Q: What are the two sequences?

A: The target is a DUF5655 domain-containing protein from Spirochaetia, possibly just one domain of it: MDIQTFFASFPESYKIYLVVNEVIDALGPSVVQITTSQIRYTASHHFAYLWIPGRYQKGRVAPLVLSIPLPYVDATVEWKEVVEVSPKVFMHHKELWTSSDLDHRLVHILRSSYAQ

The starting binder is a nanobody: QVQLVESGGGLVQAGGSLRLSCTASGRTFGKYSVAWFRQAPGKERDRVSAISDDGSRTWYHDSVKGRFTISRDNAKNTVYLQMNSLKPEDTAVYYCAASKSMFFLIDDFVSYWGQGTQVTVSS

Backbone model:
């Protein structure tokens, strides 16, 4: 699947994605894999995910979610939810209503996941 | 640790019905949201339906809405998918998946997967 197909019915989500993708690209080399459900970024490990909640939920939901796996629970960012998906892997979900929700604290955590 | 076992798959003619079950072995299943996914040959695994831990919220993919019903019985550690008016395009391996969050119950965020049960709908 390509980027245009992934965002075809979600133009607002696409606008936010462009900003997030630029920030992720600036972290360093990574491999991008796109499926029906998600965009997955991989370096030494899978360090970031983008996905569209409106594909799976009705009503007013964020245009885009950035999900970041960490070996610990971060308390510095106000996460929508933090879920232990496997032993010592905590998925941190941040709703992105606009590109400005990708602030310096969130970028710091994203860089931390990249460096793991 | 949670192990998920699907059952109830099989061969059925178009227009027929099947009921899939997903039973958890191990401890507390009632703290988990559950989704059914399906994967046809050569296709990506796709989310079909989901139910919250207490059963109060449900979600259905548009392709199955009105035909499939998800439910749960936490006393039996079991989630069901009633599939009515089956079509050949419903042919797939159906997987039960569990996560502590229904909102983020998508592929790579699943905590536990079942092994899958084959559903084949003949025309």
């Amino acid at each position: 699947m390509d980027i245009q197909t992934f965002f075809a019915s979600f133009p607002e989500s696409y606008k936010i994605y462009l900003v997030v993708n630029e920030v992720i690209d600036a972290l360093g080399p990574s491999v991008v894999q796109i499926t029906t459900s998600q965009i997955r970024y991989t370096a030494s490990h899978h360090f970031a995910y983008l996905w569209i909640p409106g594909r799976y939920q009705k009503g007013r939901v964020a245009p885009l979610v950035l999900s970041i796996p960490l070996p610990y629970v971060d308390a510095t960012v106000e996460w929508k939810e933090v879920v232990e998906v496997s032993p010592k892997v905590f998925m941190h979900h941040k709703e992105l209503w606009t590109s400005s929700d990708l602030d310096h604290r969130l970028v710091h955590i994203l860089r931390s996941s990249y460096a793991q | 640790q949670v192990q998920l076992v699907e059952s109830g798959g099989g061969l059925v003619q178009a227009g027929g019905s099947l009921r899939l079950s997903c039973t958890a072995s191990g401890r507390t299943f009632g703290k988990y949201s559950v989704a059914w996914f399906r994967q046809a040959p050569g296709k990506e695994r796709d989310r079909v339906s989901a139910i919250s831990d207490d059963g109060s919220r449900t979600w259905y993919h548009d392709s199955v809405k009105g035909r499939f019903t998800i439910s749960r019985d936490n006393a039996k550690n079991t989630v069901y998918l009633q599939m009515n008016s089956l079509k050949p395009e419903d042919t797939a391996v159906y997987y039960c998946a569990a996560s502590k969050s229904m909102f983020f119950l998508i592929d790579d965020f699943v905590s536990y997967w079942g092994q899958g049960t084959q559903v084949t709908v003949s025309s």

Q: Where is the site?

A: It lies mostly on target strands bearing Gln38, Arg40, Tyr49, Trp51, Glu81, Met91 and His93, along with helical Tyr56 and nearby loops. The binder meets it through CDR3, CDR2 and some framework. Numbering runs sequentially along each chain, without an antibody scheme. All structures and binding outcomes here are computed estimates, and none has been measured.

Q: Taking the starting binder as the baseline, what does Ile106Val/Phe109Leu do?

A: The modelled interaction gets much weaker, with no reliable pose. In CDR3, Ile106 only grazes the target, but Phe109 nestles against target Tyr49, Trp51, Ser67, Met91 and His93. Losing its ring on this largely aromatic patch is the likelier cost.

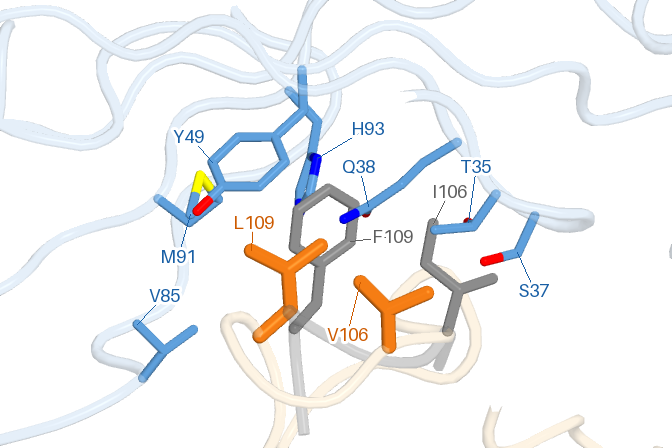
Ile106Val/Phe109Leu near target Gln38, Tyr49 and Met91, with old side chains gray, new ones orange and target residues blue. Here and below, any dashes link polar atoms that lie close in one sampled model; some don't hold up in repeat predictions, and the text doesn't count them.

Q: What about Met102Ile/Phe104Leu in CDR3?

A: The predicted interaction weakens, and the pose becomes uncertain. Met102 only brushes target Gln57 and Phe104 has no consistent partner, so the contacts leave this unexplained.

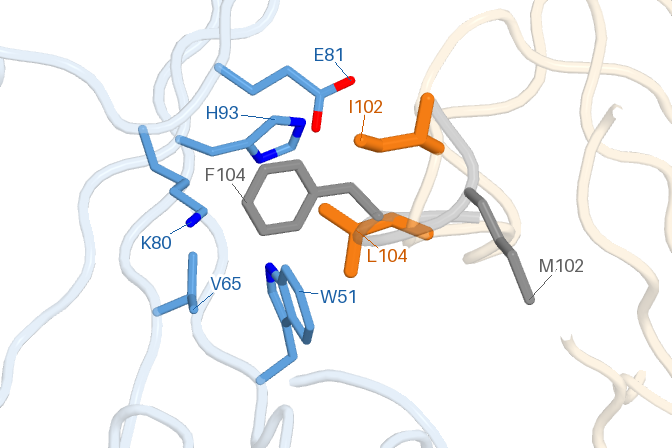
Met102Ile/Phe104Leu near target Trp51, Lys80 and Glu81.

Q: And Trp59Thr/Ile106Leu?

A: This design is modelled as weaker, without a dependable pose. Trp59, in CDR2, lies against target Tyr56 and hydrogen-bonds to its backbone. Threonine is probably too short for that, though the Ile106 edit may contribute.

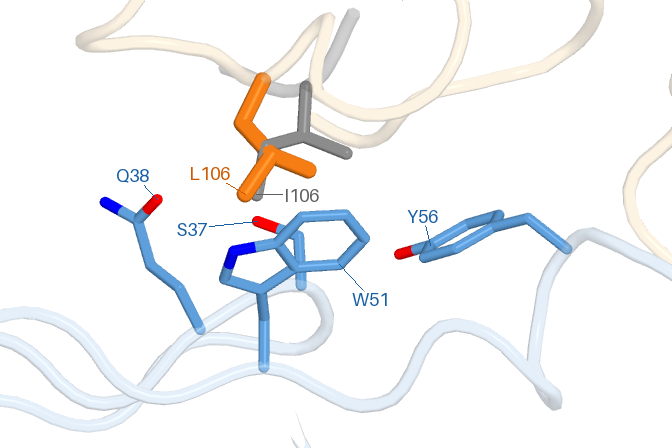
Ile106Leu near target Gln38, Trp51 and Tyr56.

Q: How does Phe104Tyr/Phe109Leu fare?

A: Predicted binding drops sharply, and no pose is convincing. Phe104 has no regular contact to lose, so suspicion again falls on removing the Phe109 ring.

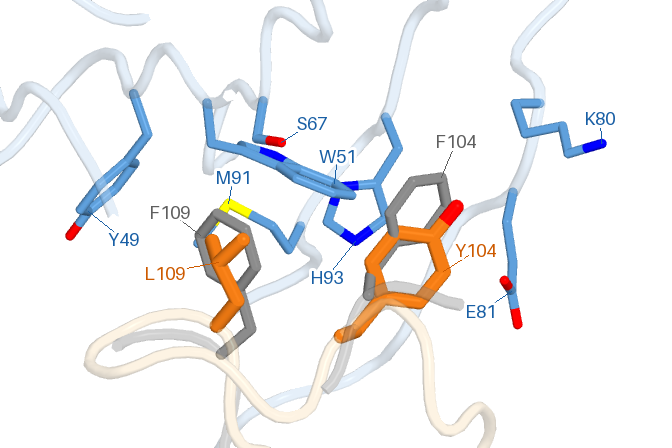
Phe104Tyr/Phe109Leu near target Tyr49, Trp51 and His93.

Q: What happens with Phe104Leu/Asp108Glu?

A: The modelled interaction gets weaker and has no settled pose. Asp108, in CDR3, hydrogen-bonds to target Gln38, rests on Tyr49 and forms a salt bridge with Arg40. Glutamate keeps the charge but may reach too far; Leu104 could also be responsible.

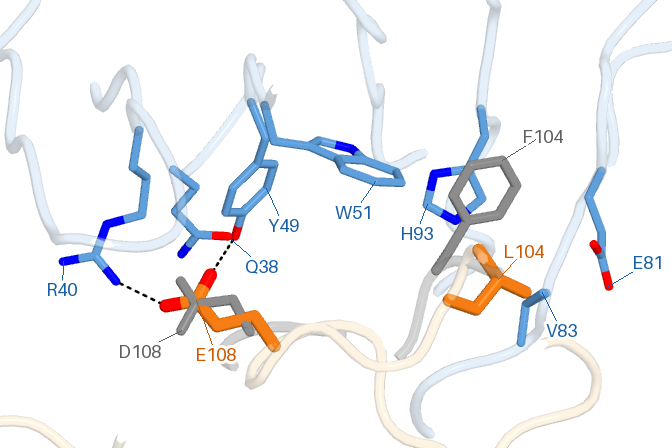
Phe104Leu/Asp108Glu near target Gln38, Arg40 and Trp51.

Q: What does Met102Tyr/Phe103Lys do?

A: It strengthens the modelled interaction and becomes the baseline. Phe103 packs against target Trp51 and Gln57; Lys103 leaves Trp51 but adds a backbone hydrogen bond to Gln57, despite sitting near positive Lys80. Tyr102 makes no lasting contact. Elsewhere, binder Thr58 and Asp107 gain hydrogen bonds to target Lys58 and Ser37, respectively, suggesting that the interface settles differently.

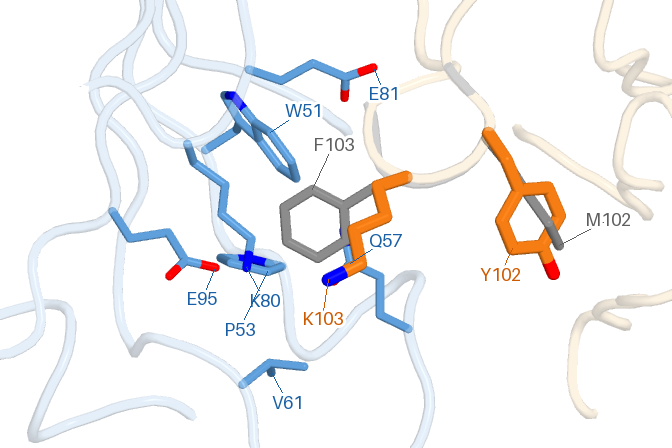
Met102Tyr/Phe103Lys near target Trp51, Gln57 and Lys80.

Q: What about Phe104Tyr/Val110Trp?

A: The modelled interaction is far weaker, with no trustworthy pose. In this baseline, Phe104 packs against target Trp51, Lys80, Glu81 and His93, while Val110 just reaches target Val85. Tryptophan may crowd the CDR3 loop, though the edits cannot be separated.

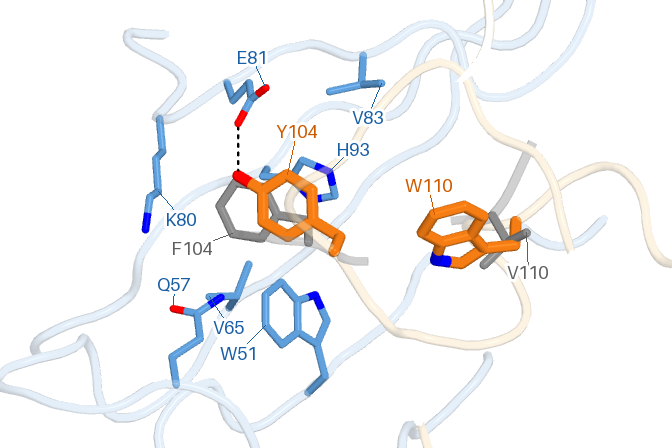
Phe104Tyr/Val110Trp near target Trp51, Glu81 and His93.

Q: And Phe104Asn/Phe109Trp?

A: A large predicted weakening follows, and the pose is unresolved. Both original rings touch target Trp51 and His93. Asparagine offers less packing surface, and tryptophan may be too large for the space Phe109 fills.

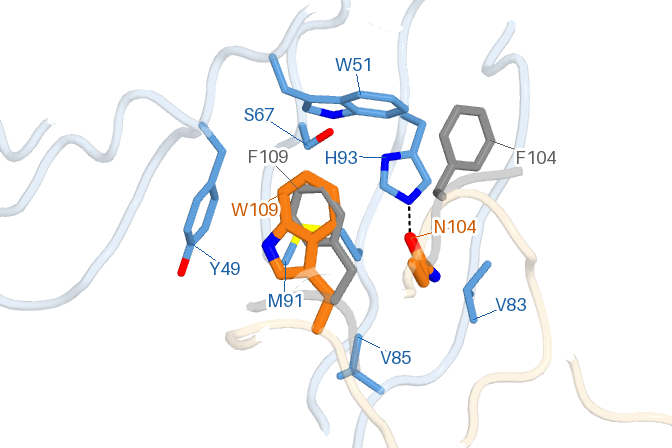
Phe104Asn/Phe109Trp near target Tyr49, Trp51 and Met91.

Q: How does Lys100Arg/Ser101Asp turn out?

A: Modelled binding becomes much weaker. Ser101, in CDR3, hydrogen-bonds to target Glu81 and touches Val83; aspartate instead puts a negative charge beside that glutamate, which probably repels it. Arg100 finds no stable partner. Although binder Lys103 gains a salt bridge to Glu81, framework Glu44 and Arg47 lose hydrogen bonds to target Thr36 and Tyr56.

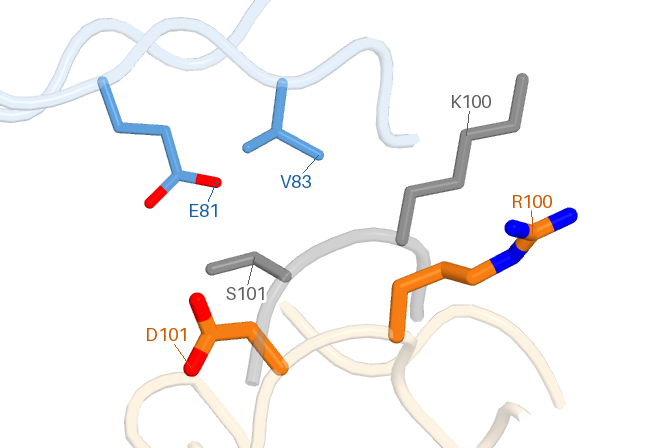
Lys100Arg/Ser101Asp near target Glu81 and Val83.

Q: What comes of Ser99His/Phe104Tyr/Phe109Val/Val110Ala?

A: The predicted interaction weakens greatly. Val109 reaches only target Val85 and Met91, giving up the aromatic patch. That plausibly outweighs Tyr104's new hydrogen bond to target Glu95. His99 stays out of steady contact, and Ala110, like the valine, only skims Val85.

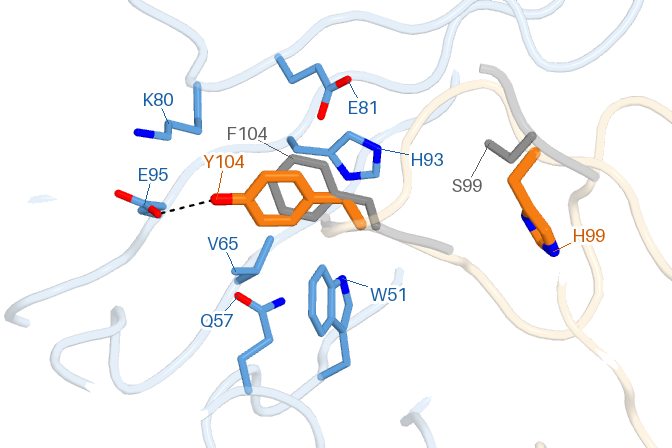
Phe104Tyr and Ser99His with target Trp51, His93 and Glu95.

Q: And Phe104Ser/Val110Phe?

A: This comes out far weaker in the model, with no credible pose. Serine removes the ring against target Trp51 and His93, while phenylalanine adds bulk where valine hardly touches the target. Either could be the cause.

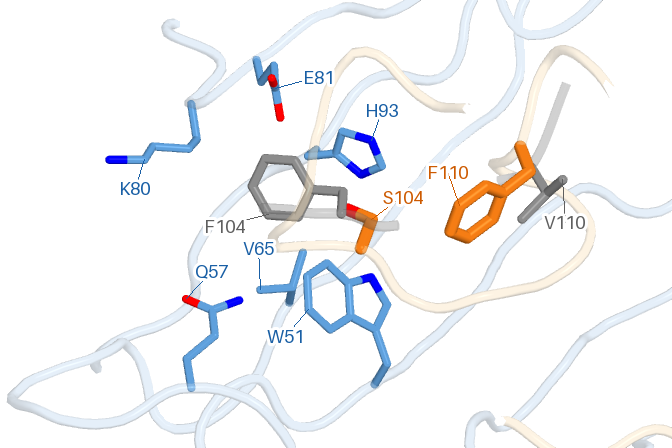
Phe104Ser/Val110Phe near target Trp51, Lys80 and His93.

Q: What does Gly30Ser/Lys103Arg/Phe104Tyr/Asp108Asn do?

A: The modelled interaction gets stronger, making this the baseline. Arg103 keeps the backbone bond to target Gln57 and adds a salt bridge with Glu81. Tyr104 trades target Lys80 for Val65 while staying on Trp51 and His93. Asn108 still contacts target Gln38 and Tyr49 but gives up the Arg40 salt bridge. Ser30, in CDR1, has no consistent contact. No single edit can take the credit.

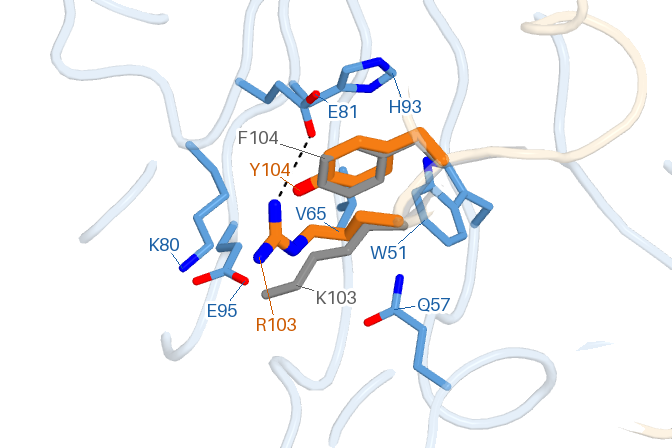
Lys103Arg and Phe104Tyr near target Gln57, Lys80 and Glu81.

Q: What if two are reversed, with Tyr104Phe/Asn108Asp?

A: Predicted binding weakens. Asp108 recovers the salt bridge with target Arg40 and Phe104 regains Lys80, while binder Ile106 loses its packing on target Gln38. The Tyr104/Asn108 pair therefore helps here, and a restored salt bridge does not guarantee a gain.

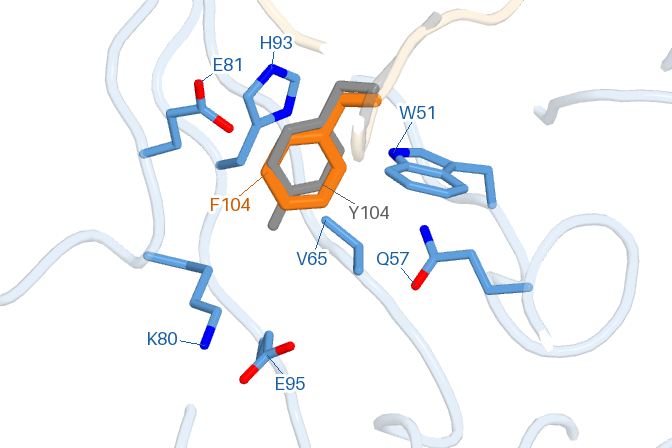
Tyr104Phe near target Trp51, Val65 and Lys80.

Q: What about Ser101Tyr/Asn108Gln/Phe109His/Ser111Thr?

A: The modelled interaction falls off steeply, leaving no reliable pose. Every edit disturbs a CDR3 contact: Ser101 with target Glu81, Asn108 with Gln38, Phe109 with the aromatic patch, and Ser111 with the Val85 backbone. The blame cannot be divided.

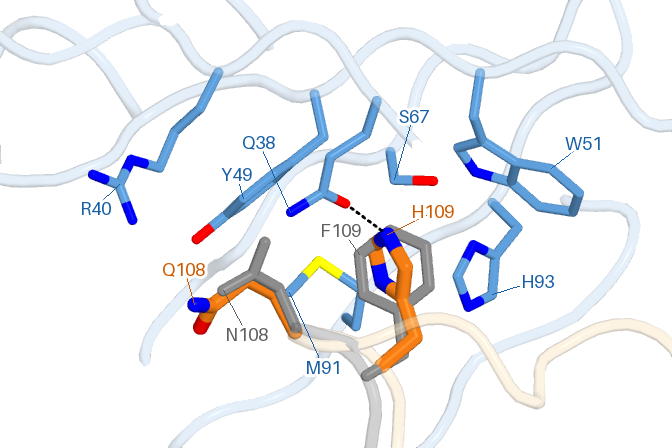
Asn108Gln and Phe109His near target Gln38, Tyr49 and Trp51.

Q: And Arg103Gln/Tyr104Arg?

A: The model gives a much weaker interaction. Gln103 still bonds to target Gln57, but the Glu81 salt bridge passes to Arg104, which also packs against Trp51 and His93. Binder Glu44 and Arg47 each lose a hydrogen bond, hinting that moving the charge shifts the whole fit.

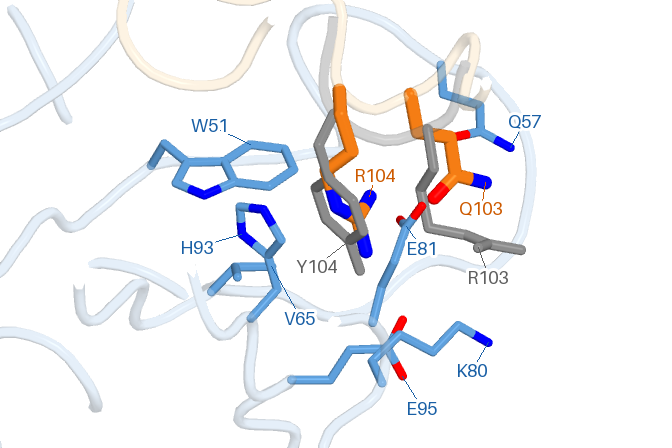
Arg103Gln/Tyr104Arg near target Trp51, Gln57 and Glu81.

Q: How does Arg57Ser/Tyr104Ser fare?

A: The modelled interaction grows stronger, and this design becomes the baseline. Ser104 drops tyrosine's contacts with target Val65 and Glu81, but still touches Trp51 and now hydrogen-bonds to His93. Binder position 57, in CDR2, has no steady partner either way. Binder Trp59 gains packing on target Gln57, and Asp107 regains its bond to target Ser37. A ring at 104 thus seems dispensable here, casting more suspicion on Val110Phe in the earlier serine design.

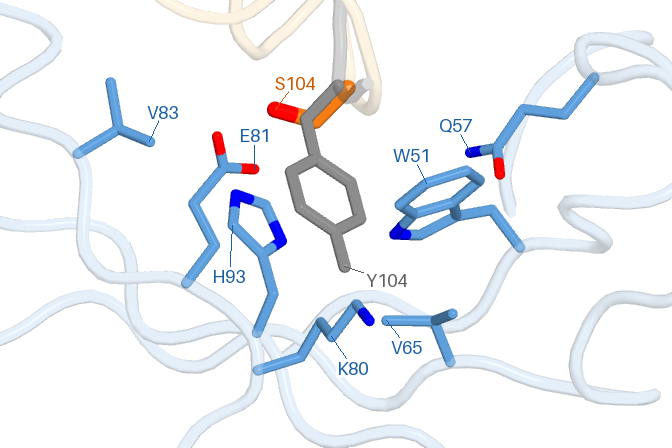
Tyr104Ser near target Trp51, Glu81 and His93.

Q: What happens with Ser101Gly/Asn108Ser?

A: Binding is predicted to weaken. Glycine has no hydroxyl to offer target Glu81. Ser108 keeps a hydrogen bond to target Gln38 but loses the backbone bond and packing there, so both smaller residues appear to loosen the hold.

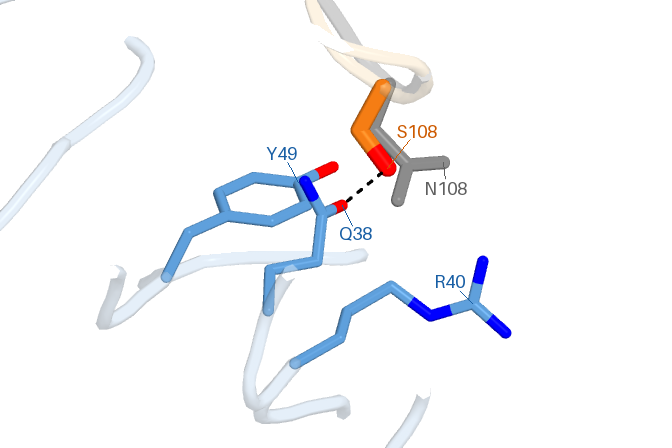
Asn108Ser near target Gln38, Arg40 and Tyr49.

Q: And Ser101Ala/Ser104Met?

A: The modelled interaction gets much weaker. Ala101 cannot hydrogen-bond to target Glu81, and Met104 loses steady contact with Trp51 and His93. Binder Arg103 also loses its backbone bond to target Gln57. The two hydroxyls may help position the loop.

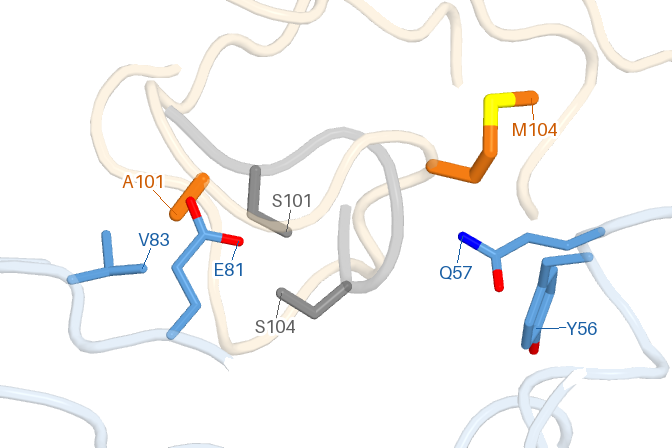
Ser101Ala/Ser104Met near target Gln57 and Glu81, with the old binder laid onto the new pose.

Q: What does Ser101Thr/Asn108Tyr/Phe109Ile/Ser111Leu do?

A: Predicted binding is far weaker, and no pose holds up. Isoleucine removes the ring from the aromatic patch, tyrosine adds bulk beside target Gln38, and leucine has no hydroxyl for the Val85 backbone. Threonine keeps a hydroxyl, but its own effect is unknown.

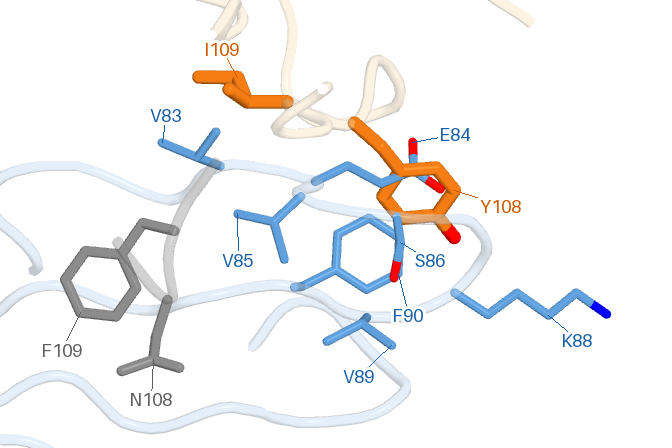
Asn108Tyr and Phe109Ile with target Val83, Glu84 and Val85, the variant laid onto the earlier design's pose.

Q: Which design is best overall?

A: The baseline carrying Gly30Ser/Arg57Ser/Met102Tyr/Phe103Arg/Phe104Ser/Asp108Asn. Its modelled interaction is much stronger than the starting binder's, and its interface is confidently predicted.

Its sequence is: QVQLVESGGGLVQAGGSLRLSCTASGRTFSKYSVAWFRQAPGKERDRVSAISDDGSSTWYHDSVKGRFTISRDNAKNTVYLQMNSLKPEDTAVYYCAASKSYRSLIDNFVSYWGQGTQVTVSS

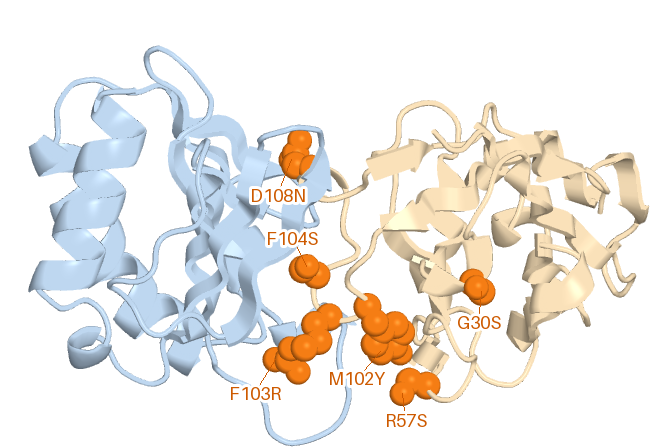
The final complex, with the target pale blue, the binder pale orange and side chains that differ from the start as orange spheres.

Q: What does this target want from a binder?

A: The predictions favor phenylalanine at binder position 109, against target Tyr49, Trp51, Met91 and His93, and serine at 101, bonded to target Glu81. Every design replacing either is modelled as weaker, though always alongside other edits.

Around these, they favor polar CDR3 residues. Arg103 bonds to target Gln57 and, in the final model, pairs with Glu95. Ser104 meets target His93, Asp107 meets Ser37, Asn108 meets Gln38, and Ser111 meets the Val85 backbone. Binder Ile106, Trp59 and Arg47 pack around target Tyr56, while binder Glu44 holds target Thr36.

The predictions argue against a negative charge at 101, moving the positive charge from 103 to 104, longer side chains at 108 and bulky rings at 110.